Side-chain replacements in a minibinder against an SH3b domain-containing protein

A tryptophan on a β-strand is the most distinctive residue of this site, which otherwise consists largely of loops bearing acidic, polar and hydrophobic side chains. The site belongs to an SH3b domain-containing protein from Spirochaetales, and the binder is a helical minibinder of 93 residues. All structures and binding effects described here are computed rather than measured.

Target sequence: MKHYLLLLILLSQIFCFAQAEEAILNDNTGISVQSSFRIMGVIDLRTEKDYSSEVKFRTLNHEGGMKVSVLEVLKKDSYQGQKGIWLYVLLTSPIWVDNGDWIEKYRKFLIFLPDDMPIFDFEE

Starting binder sequence: QASDPLERTYEVISRRLPPEERRLLRRLYEEDSRRYRELHRDYRARRRRGLPASEEQKARFREINSRMFRVFRAVIGGASPREVRRELERLLA

A model of the two together, with the target as the first chain:
């Protein structure tokens, strides 16, 4: 009985390490639907799911960054001279934007995530 | 084409400050922008090796981001130029 519980604890630790290793190896090509992470830089936010739509907001950089959950992985591209990936995301923490507004969580945005953008706390 | 996430916050605040406080804000921005560029270079080097940001790097990114952002919060919250100057002097100390 105790061996069964110990095995479950060990398996959960192995699963956690596997997810951490996936995050370690992730270079935007490992981002998938439901991935969650903090973006530690400035991001243009589009409210329409259209690459040519206007940028509605631009985030300000703060200590917590912008936390998102990925709704759709769209495509790799180049934007403003930077290689990266277009994502449709759900905002999972509120954030300040450059017009002084406070954007509440659970809004959806189209974003371009540059390959070299610092992202933290990656979760599957 | 330097990716400087502090620049936009600096621009938003700077327009709202009188000259003395704007000068102090510029000093803060130039110092923290330098620190960010160095930290970002180290981050990219680790990422090319397939390594995530270390806990130390995460703390440094958060610390750099928080300094300019504290000034932003004070300004939008209606702090006087004198209060903003005191905060800037504290951060630059």
């Amino acid at each position: 009985m105790k061996h069964y519980l110990l095995l479950l604890i060990l398996l959960s630790q192995i699963f956690c390490f596997a997810q951490a290793e996936e995050a370690i190896l992730n270079d935007n090509t490992g981002i998938s639907v439901q991935s969650s992470f903090r973006i530690m830089g400035v991001i243009d936010l589009r409210t329409e799911k259209d690459y040519s739509s206007e940028v509605k907001f631009r985030t300000l950089n703060h200590e917590g960054g912008m936390k998102v959950s990925v709704l759709e992985v769209l495509k790799k591209d180049s934007y403003q001279g930077q290689k990266g990936i277009w994502l449709y995301v759900l905002l999972t923490s509120p954030i300040w934007v450059d017009n002084g507004d406070w954007i509440e969580k659970y809004r959806k945005f189209l974003i371009f995530l540059p390959d070299d953008m610092p992202i933290f706390d990656f979760e599957e | 084409q330097a990716s400087d996430p502090l620049e936009r916050t600096y621009e938003v605040i700077s327009r709202r400050l009188p000259p003395e406080e704007r000068r102090l804000l510029r000093r803060l921005y130039e110092e923290d922008s330098r620190r960010y560029r160095e930290l970002h270079r180290d981050y990219r080097a680790r990422r090319r090796r397939g390594l995530p940001a270390s806990e130390e790097q995460k703390a440094r990114f958060r610390e750099i981001n928080s300094r300019m952002f504290r000034v932003f919060r004070a300004v939008i919250g209606g702090a006087s130029p004198r209060e903003v100057r005191r905060e800037l002097e504290r951060l630059l100390a």

At the start, binder helix 1 lies against target Leu60 and Asp98, helix 2 follows the target loop around Pro118, and helix 3 runs from target Phe120 past Asn61 to Trp96. Each mutant carries one replacement in the binder and is compared with the current lead, initially the starting design.

1. Should F61K be adopted, the target is predicted to be held far more weakly. Phe61, in binder helix 3, rests against target Pro118 and Phe120, whereas the lysine mutant cannot be placed reliably on the target. A flexible, charged side chain is probably a poor partner for these nonpolar rings.

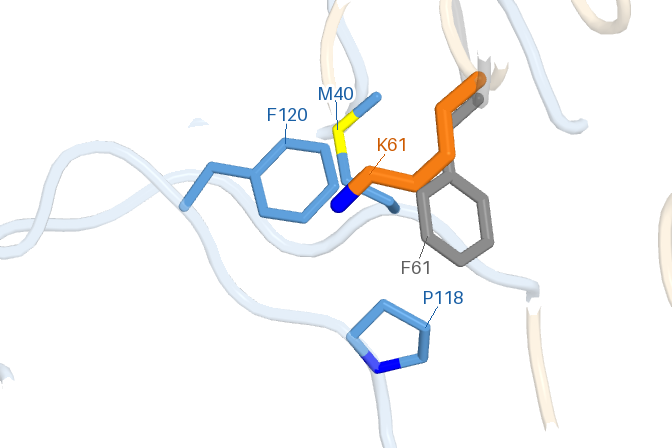
F61K near target Met40, Pro118 and Phe120, with the old side chain gray, the new one orange and target residues blue. The close-ups each come from a single predicted structure, whose polar contacts are dashed; the text follows the consensus of the predictions, so the two can differ.

2. The model suggests that Y43A, versus the current lead, greatly loosens binding. Tyr43 of binder helix 2 lies against target Met117 and Pro118 and hydrogen-bonds to the Met117 backbone. Alanine offers neither ring nor hydroxyl, which may explain why no dependable binding arrangement emerges.

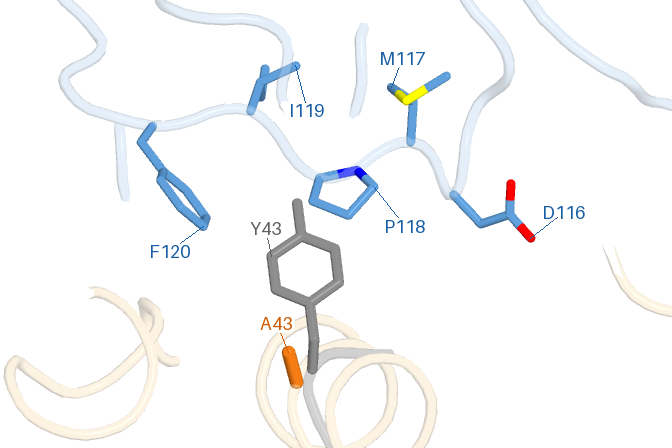
Y43A beside the target loop from Asp116 to Phe120.

3. Y43H on the binder sends predicted binding sharply down. Histidine still meets target Pro118, and binder Pro5 gains contact with target Gly41, but both the packing and the hydrogen bond at target Met117 disappear. The smaller ring apparently lacks the reach of tyrosine.

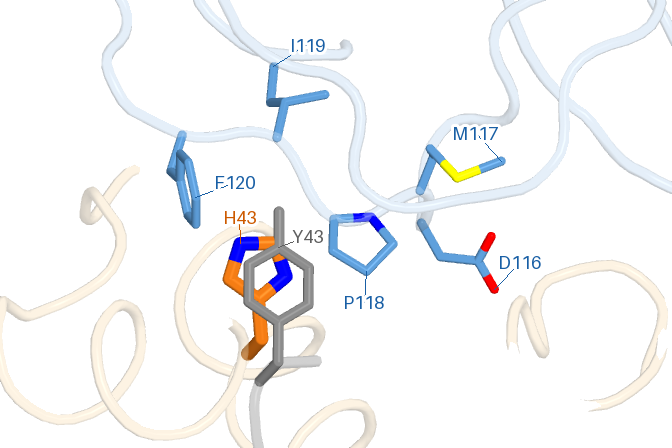
Y43H with target Met117, Pro118 and their neighbors.

4. Should F72Y be adopted, the target is expected to be held more tightly. Phe72, in binder helix 3, touches target Leu60 and Trp96, while tyrosine keeps only Leu60. Binder Arg8 and Ile76 also lose their packing against target Leu60 and Trp96, respectively. These losses do not explain the gain, but the mutant becomes the current lead.

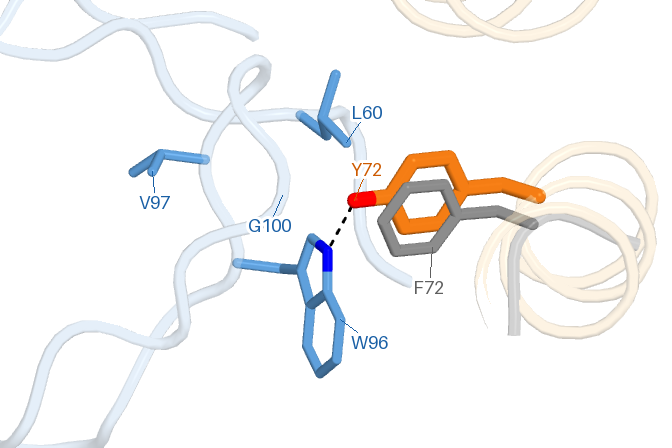
F72Y among target Leu60, Trp96, Val97 and Gly100.

5. The modeled complex suggests that A2K loosens binding relative to the current lead. Ala2, in the binder's N-terminal loop, only grazes target Gln82 and Asp116, and lysine finds no lasting partner despite its complementary charge to aspartate. Such marginal contacts leave the cause unclear.

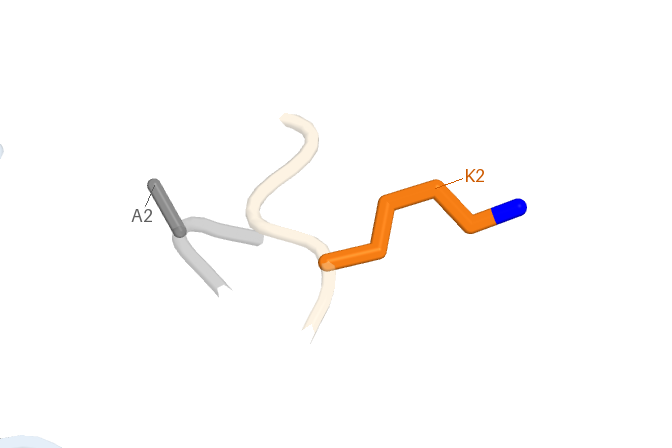
A2K, with no target residue close enough to be drawn.

6. With F61R on the binder, computed binding falls far below that of the current lead. The ring resting on target Pro118 and Phe120 is removed, and the complex can no longer be modeled with confidence. Together with the lysine result, this suggests that a long cationic side chain cannot supply the nonpolar face this patch needs.

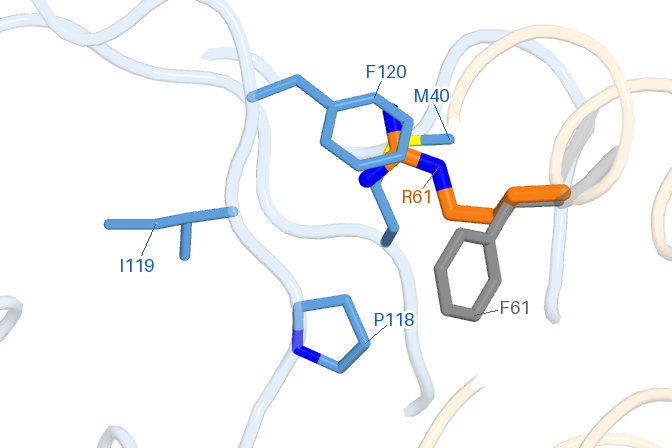
F61R near target Met40, Pro118, Ile119 and Phe120.

7. Should Q1T be adopted, the target is predicted to be held about equally tightly. The binder's first residue trades a backbone hydrogen bond with target Gln82 for a glancing contact, while binder Ala2 settles against target Asp116. Contacts at a chain end may be too mobile to matter much, and the current lead stands.

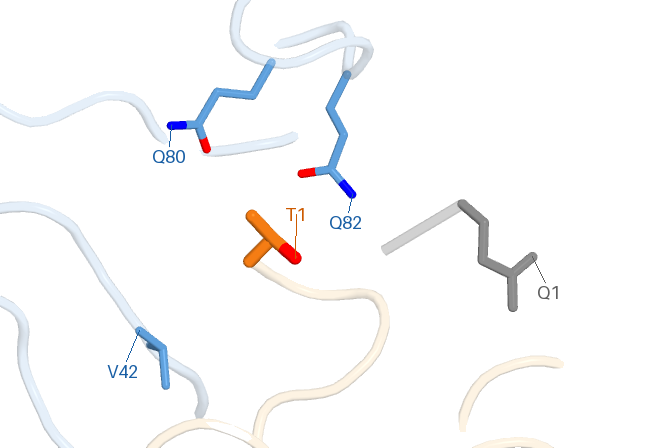
Q1T with target Val42, Gln80 and Gln82.

8. The modeled complex suggests that H40L loosens binding considerably. His40, in binder helix 2, touches target Asp116 and Pro118 and hydrogen-bonds to the Asp116 backbone. Leucine, with no polar side-chain atoms, retains only Pro118. Binder Arg44 gains a salt bridge to target Asp116, and binder Asn65 a hydrogen bond to the target Met40 backbone, but these apparently cannot make up for the histidine.

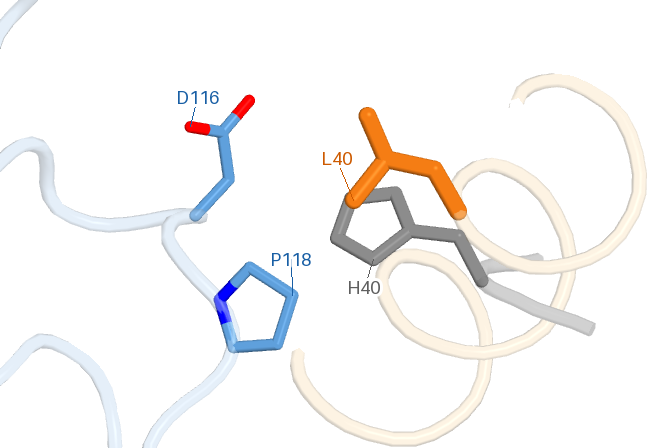
H40L beside target Asp116 and Pro118.

9. N65D on the binder brings predicted binding down. Asn65 of helix 3 sits against target Asn61 and His62, hydrogen-bonding to the former and to the backbone of the latter. Aspartate adds contact with target Met40 but loses the bond to His62. A carboxylate cannot donate hydrogen bonds as an amide does, and its charge may also be costly to bury.

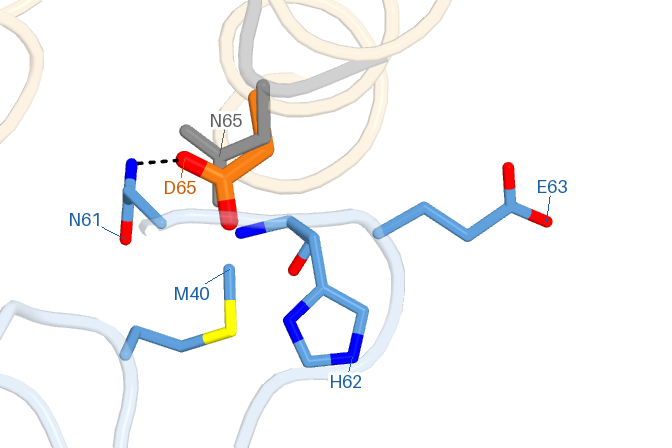
N65D among target Met40, Asn61, His62 and Glu63.

10. Should T9N be adopted, the target is expected to be held more tightly. Thr9, in binder helix 1, scarcely reaches target Leu60 and Asn61, whereas asparagine packs against both and hydrogen-bonds to the Asn61 backbone. Binder Arg8 moves its salt bridge from target Asp98 to Asp44, also engaging target Val42 and the Thr59 backbone. These gains plausibly outweigh the lost bond between binder Asn65 and target His62. The current lead now carries F72Y+T9N.

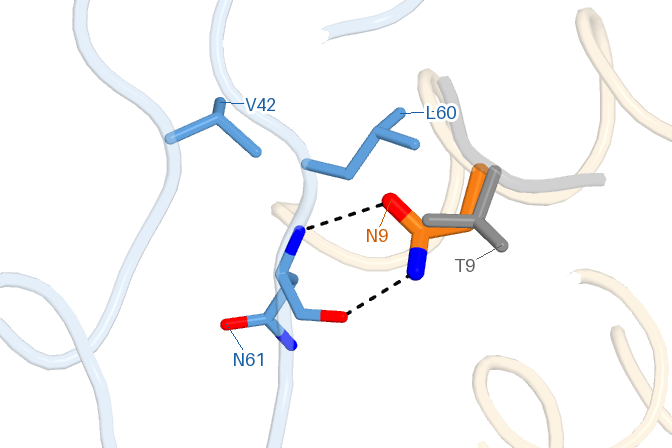
T9N with target Val42, Leu60 and Asn61.

11. The modeled complex suggests that R44V leaves binding essentially unchanged. Arg44, in binder helix 2, leans on target Asp116 without forming a salt bridge, and the shorter valine only brushes it. That contact seems to contribute little, and the replacement is not kept.

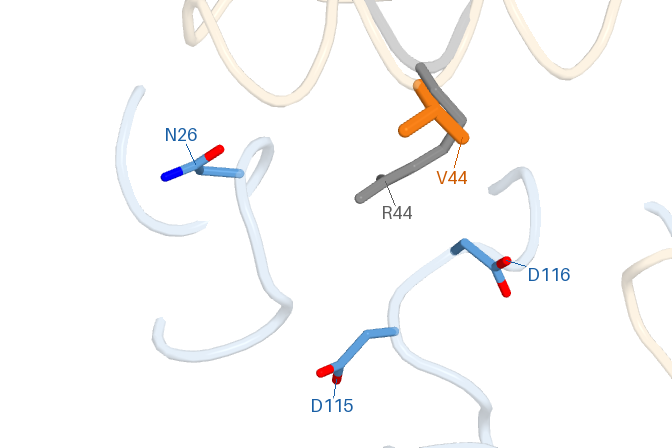
R44V near target Asn26, Asp115 and Asp116.

12. With Y72R on the binder, predicted binding drops steeply. In the current lead, Tyr72 touches target Leu60 and hydrogen-bonds to the Gly100 backbone. Arginine keeps Leu60 but bonds to the target Asp98 backbone instead. Binder Arg8 meanwhile returns to Asp98, leaving target Val42, Asp44 and Arg58, so the penalty may reflect both the missing phenol and this rearrangement.

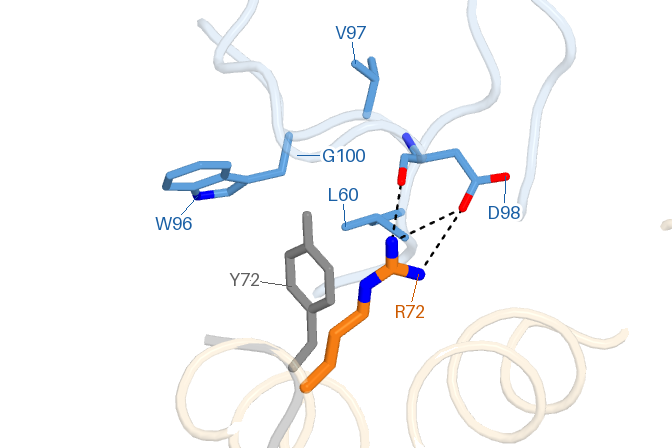
Y72R among target Leu60, Trp96, Asp98 and Gly100.

13. Should R44L be adopted, the target is predicted to be held about as tightly as before. Leucine preserves the packing against target Asp116 without a positive charge, which again suggests that arginine is dispensable here. The current lead is retained.

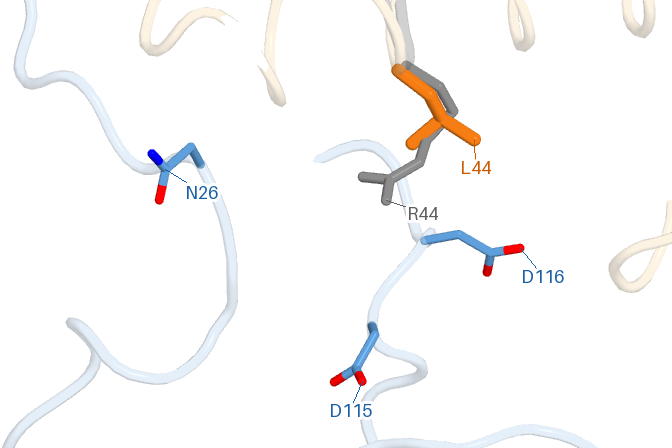
R44L beside target Asn26, Asp115 and Asp116.

14. The modeled complex suggests that R48G makes no appreciable difference to binding. Arg48, in binder helix 2, has no persistent target partner, and glycine only skims target Leu25. Little appears to be at stake, and the replacement is not carried forward.

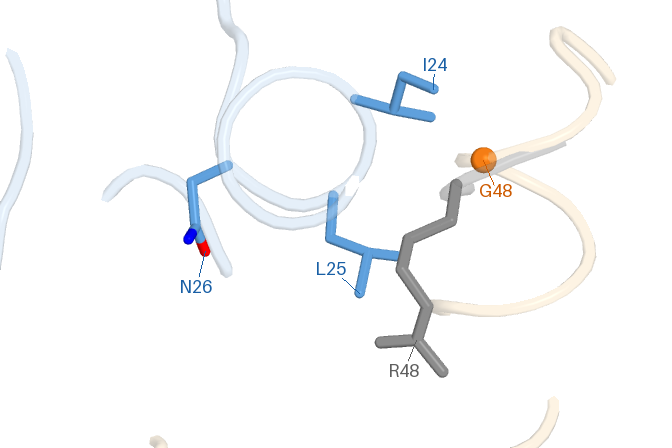
R48G near target Ile24, Leu25 and Asn26.

15. R44N on the binder leaves computed binding flat against the current lead. Asparagine makes only faint contact with target Asp116, where arginine packs. The position thus tolerates a small polar side chain as well as aliphatic ones, and the lead keeps its arginine.

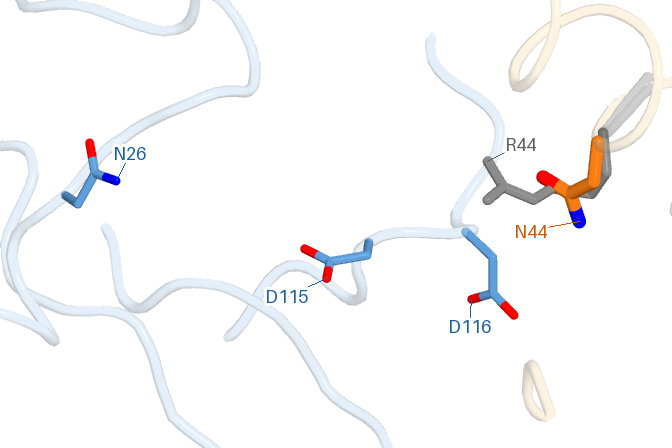
R44N with target Asn26, Asp115 and Asp116.

16. Should G50R be adopted, the predicted hold on the target stays much the same. Gly50, in the binder loop after helix 2, makes no consistent contact, whereas arginine reaches target Asn26. This peripheral contact may be too exposed to add much, and the mutant is set aside.

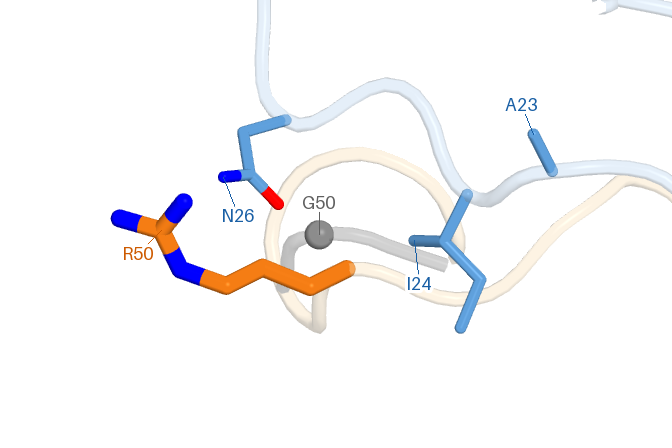
G50R near target Ala23, Ile24 and Asn26.

17. The modeled complex suggests that R62F hardly changes binding. Arg62, in binder helix 3, lies against target Glu63 and Phe120, while phenylalanine turns to target Met40 and Gly64. Binder Asn65 regains its bond to the target His62 backbone but shifts its packing from target Asn61 and His62 to Glu63. The exchanges seem to cancel, and the current lead stands.

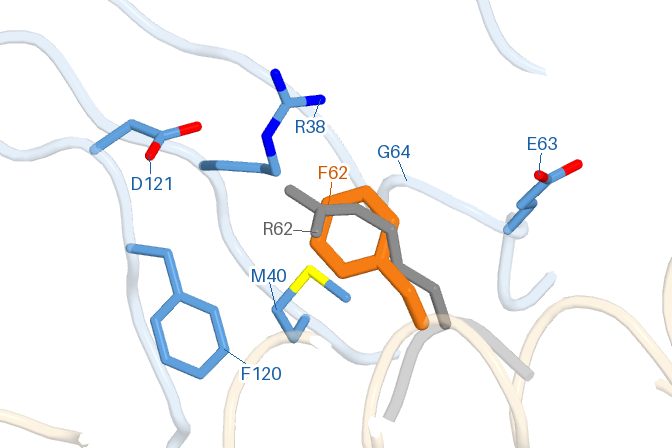
R62F among target Met40, Glu63, Gly64 and Phe120.

18. Y43T on the binder takes predicted binding far below that of the current lead. There, Tyr43 rests on target Pro118 and hydrogen-bonds to the Ile119 backbone, whereas threonine maintains no target contact. As with alanine and histidine, insufficient reach is the likely cause, even though threonine has a hydroxyl.

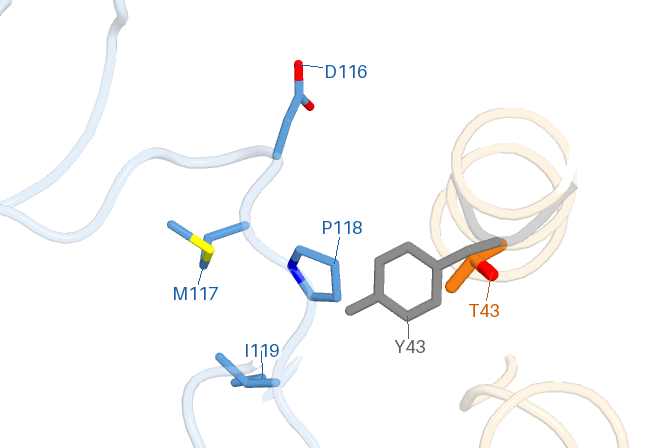
Y43T beside the target loop from Asp116 to Ile119.

The best design overall is F72Y+T9N, which is predicted to bind far better than the starting design and has a confidently modeled interface.

Final binder sequence: QASDPLERNYEVISRRLPPEERRLLRRLYEEDSRRYRELHRDYRARRRRGLPASEEQKARFREINSRMFRVYRAVIGGASPREVRRELERLLA

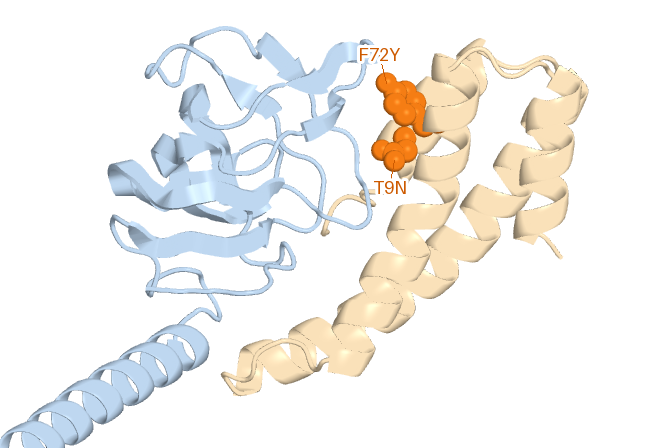
The final complex, with the target pale blue, the binder pale orange and the F72Y+T9N side chains as orange spheres.

The predictions favor a binder that covers target Pro118 and Phe120 with rings and hydrogen-bonds to the nearby backbone. On the binder, this means a nonpolar aromatic at Phe61, the full length of Tyr43 and the polar ring of His40. Around target Leu60, Asn61 and His62, they favor neutral amides at binder positions 9 and 65 and tyrosine at 72. Binder Phe69 and Ile76 cover target Trp96, and binder Arg8 and Lys58 pair with target Asp44 and Asp121, although no mutant tests these residues directly.

Binder positions 1, 44, 48, 50 and 62 accept the replacements tried with little predicted effect. The changes to avoid in the binder are positive charge at 61 or 72, a shorter side chain at 43, leucine at 40 and, less severely, aspartate at 65 or lysine at 2.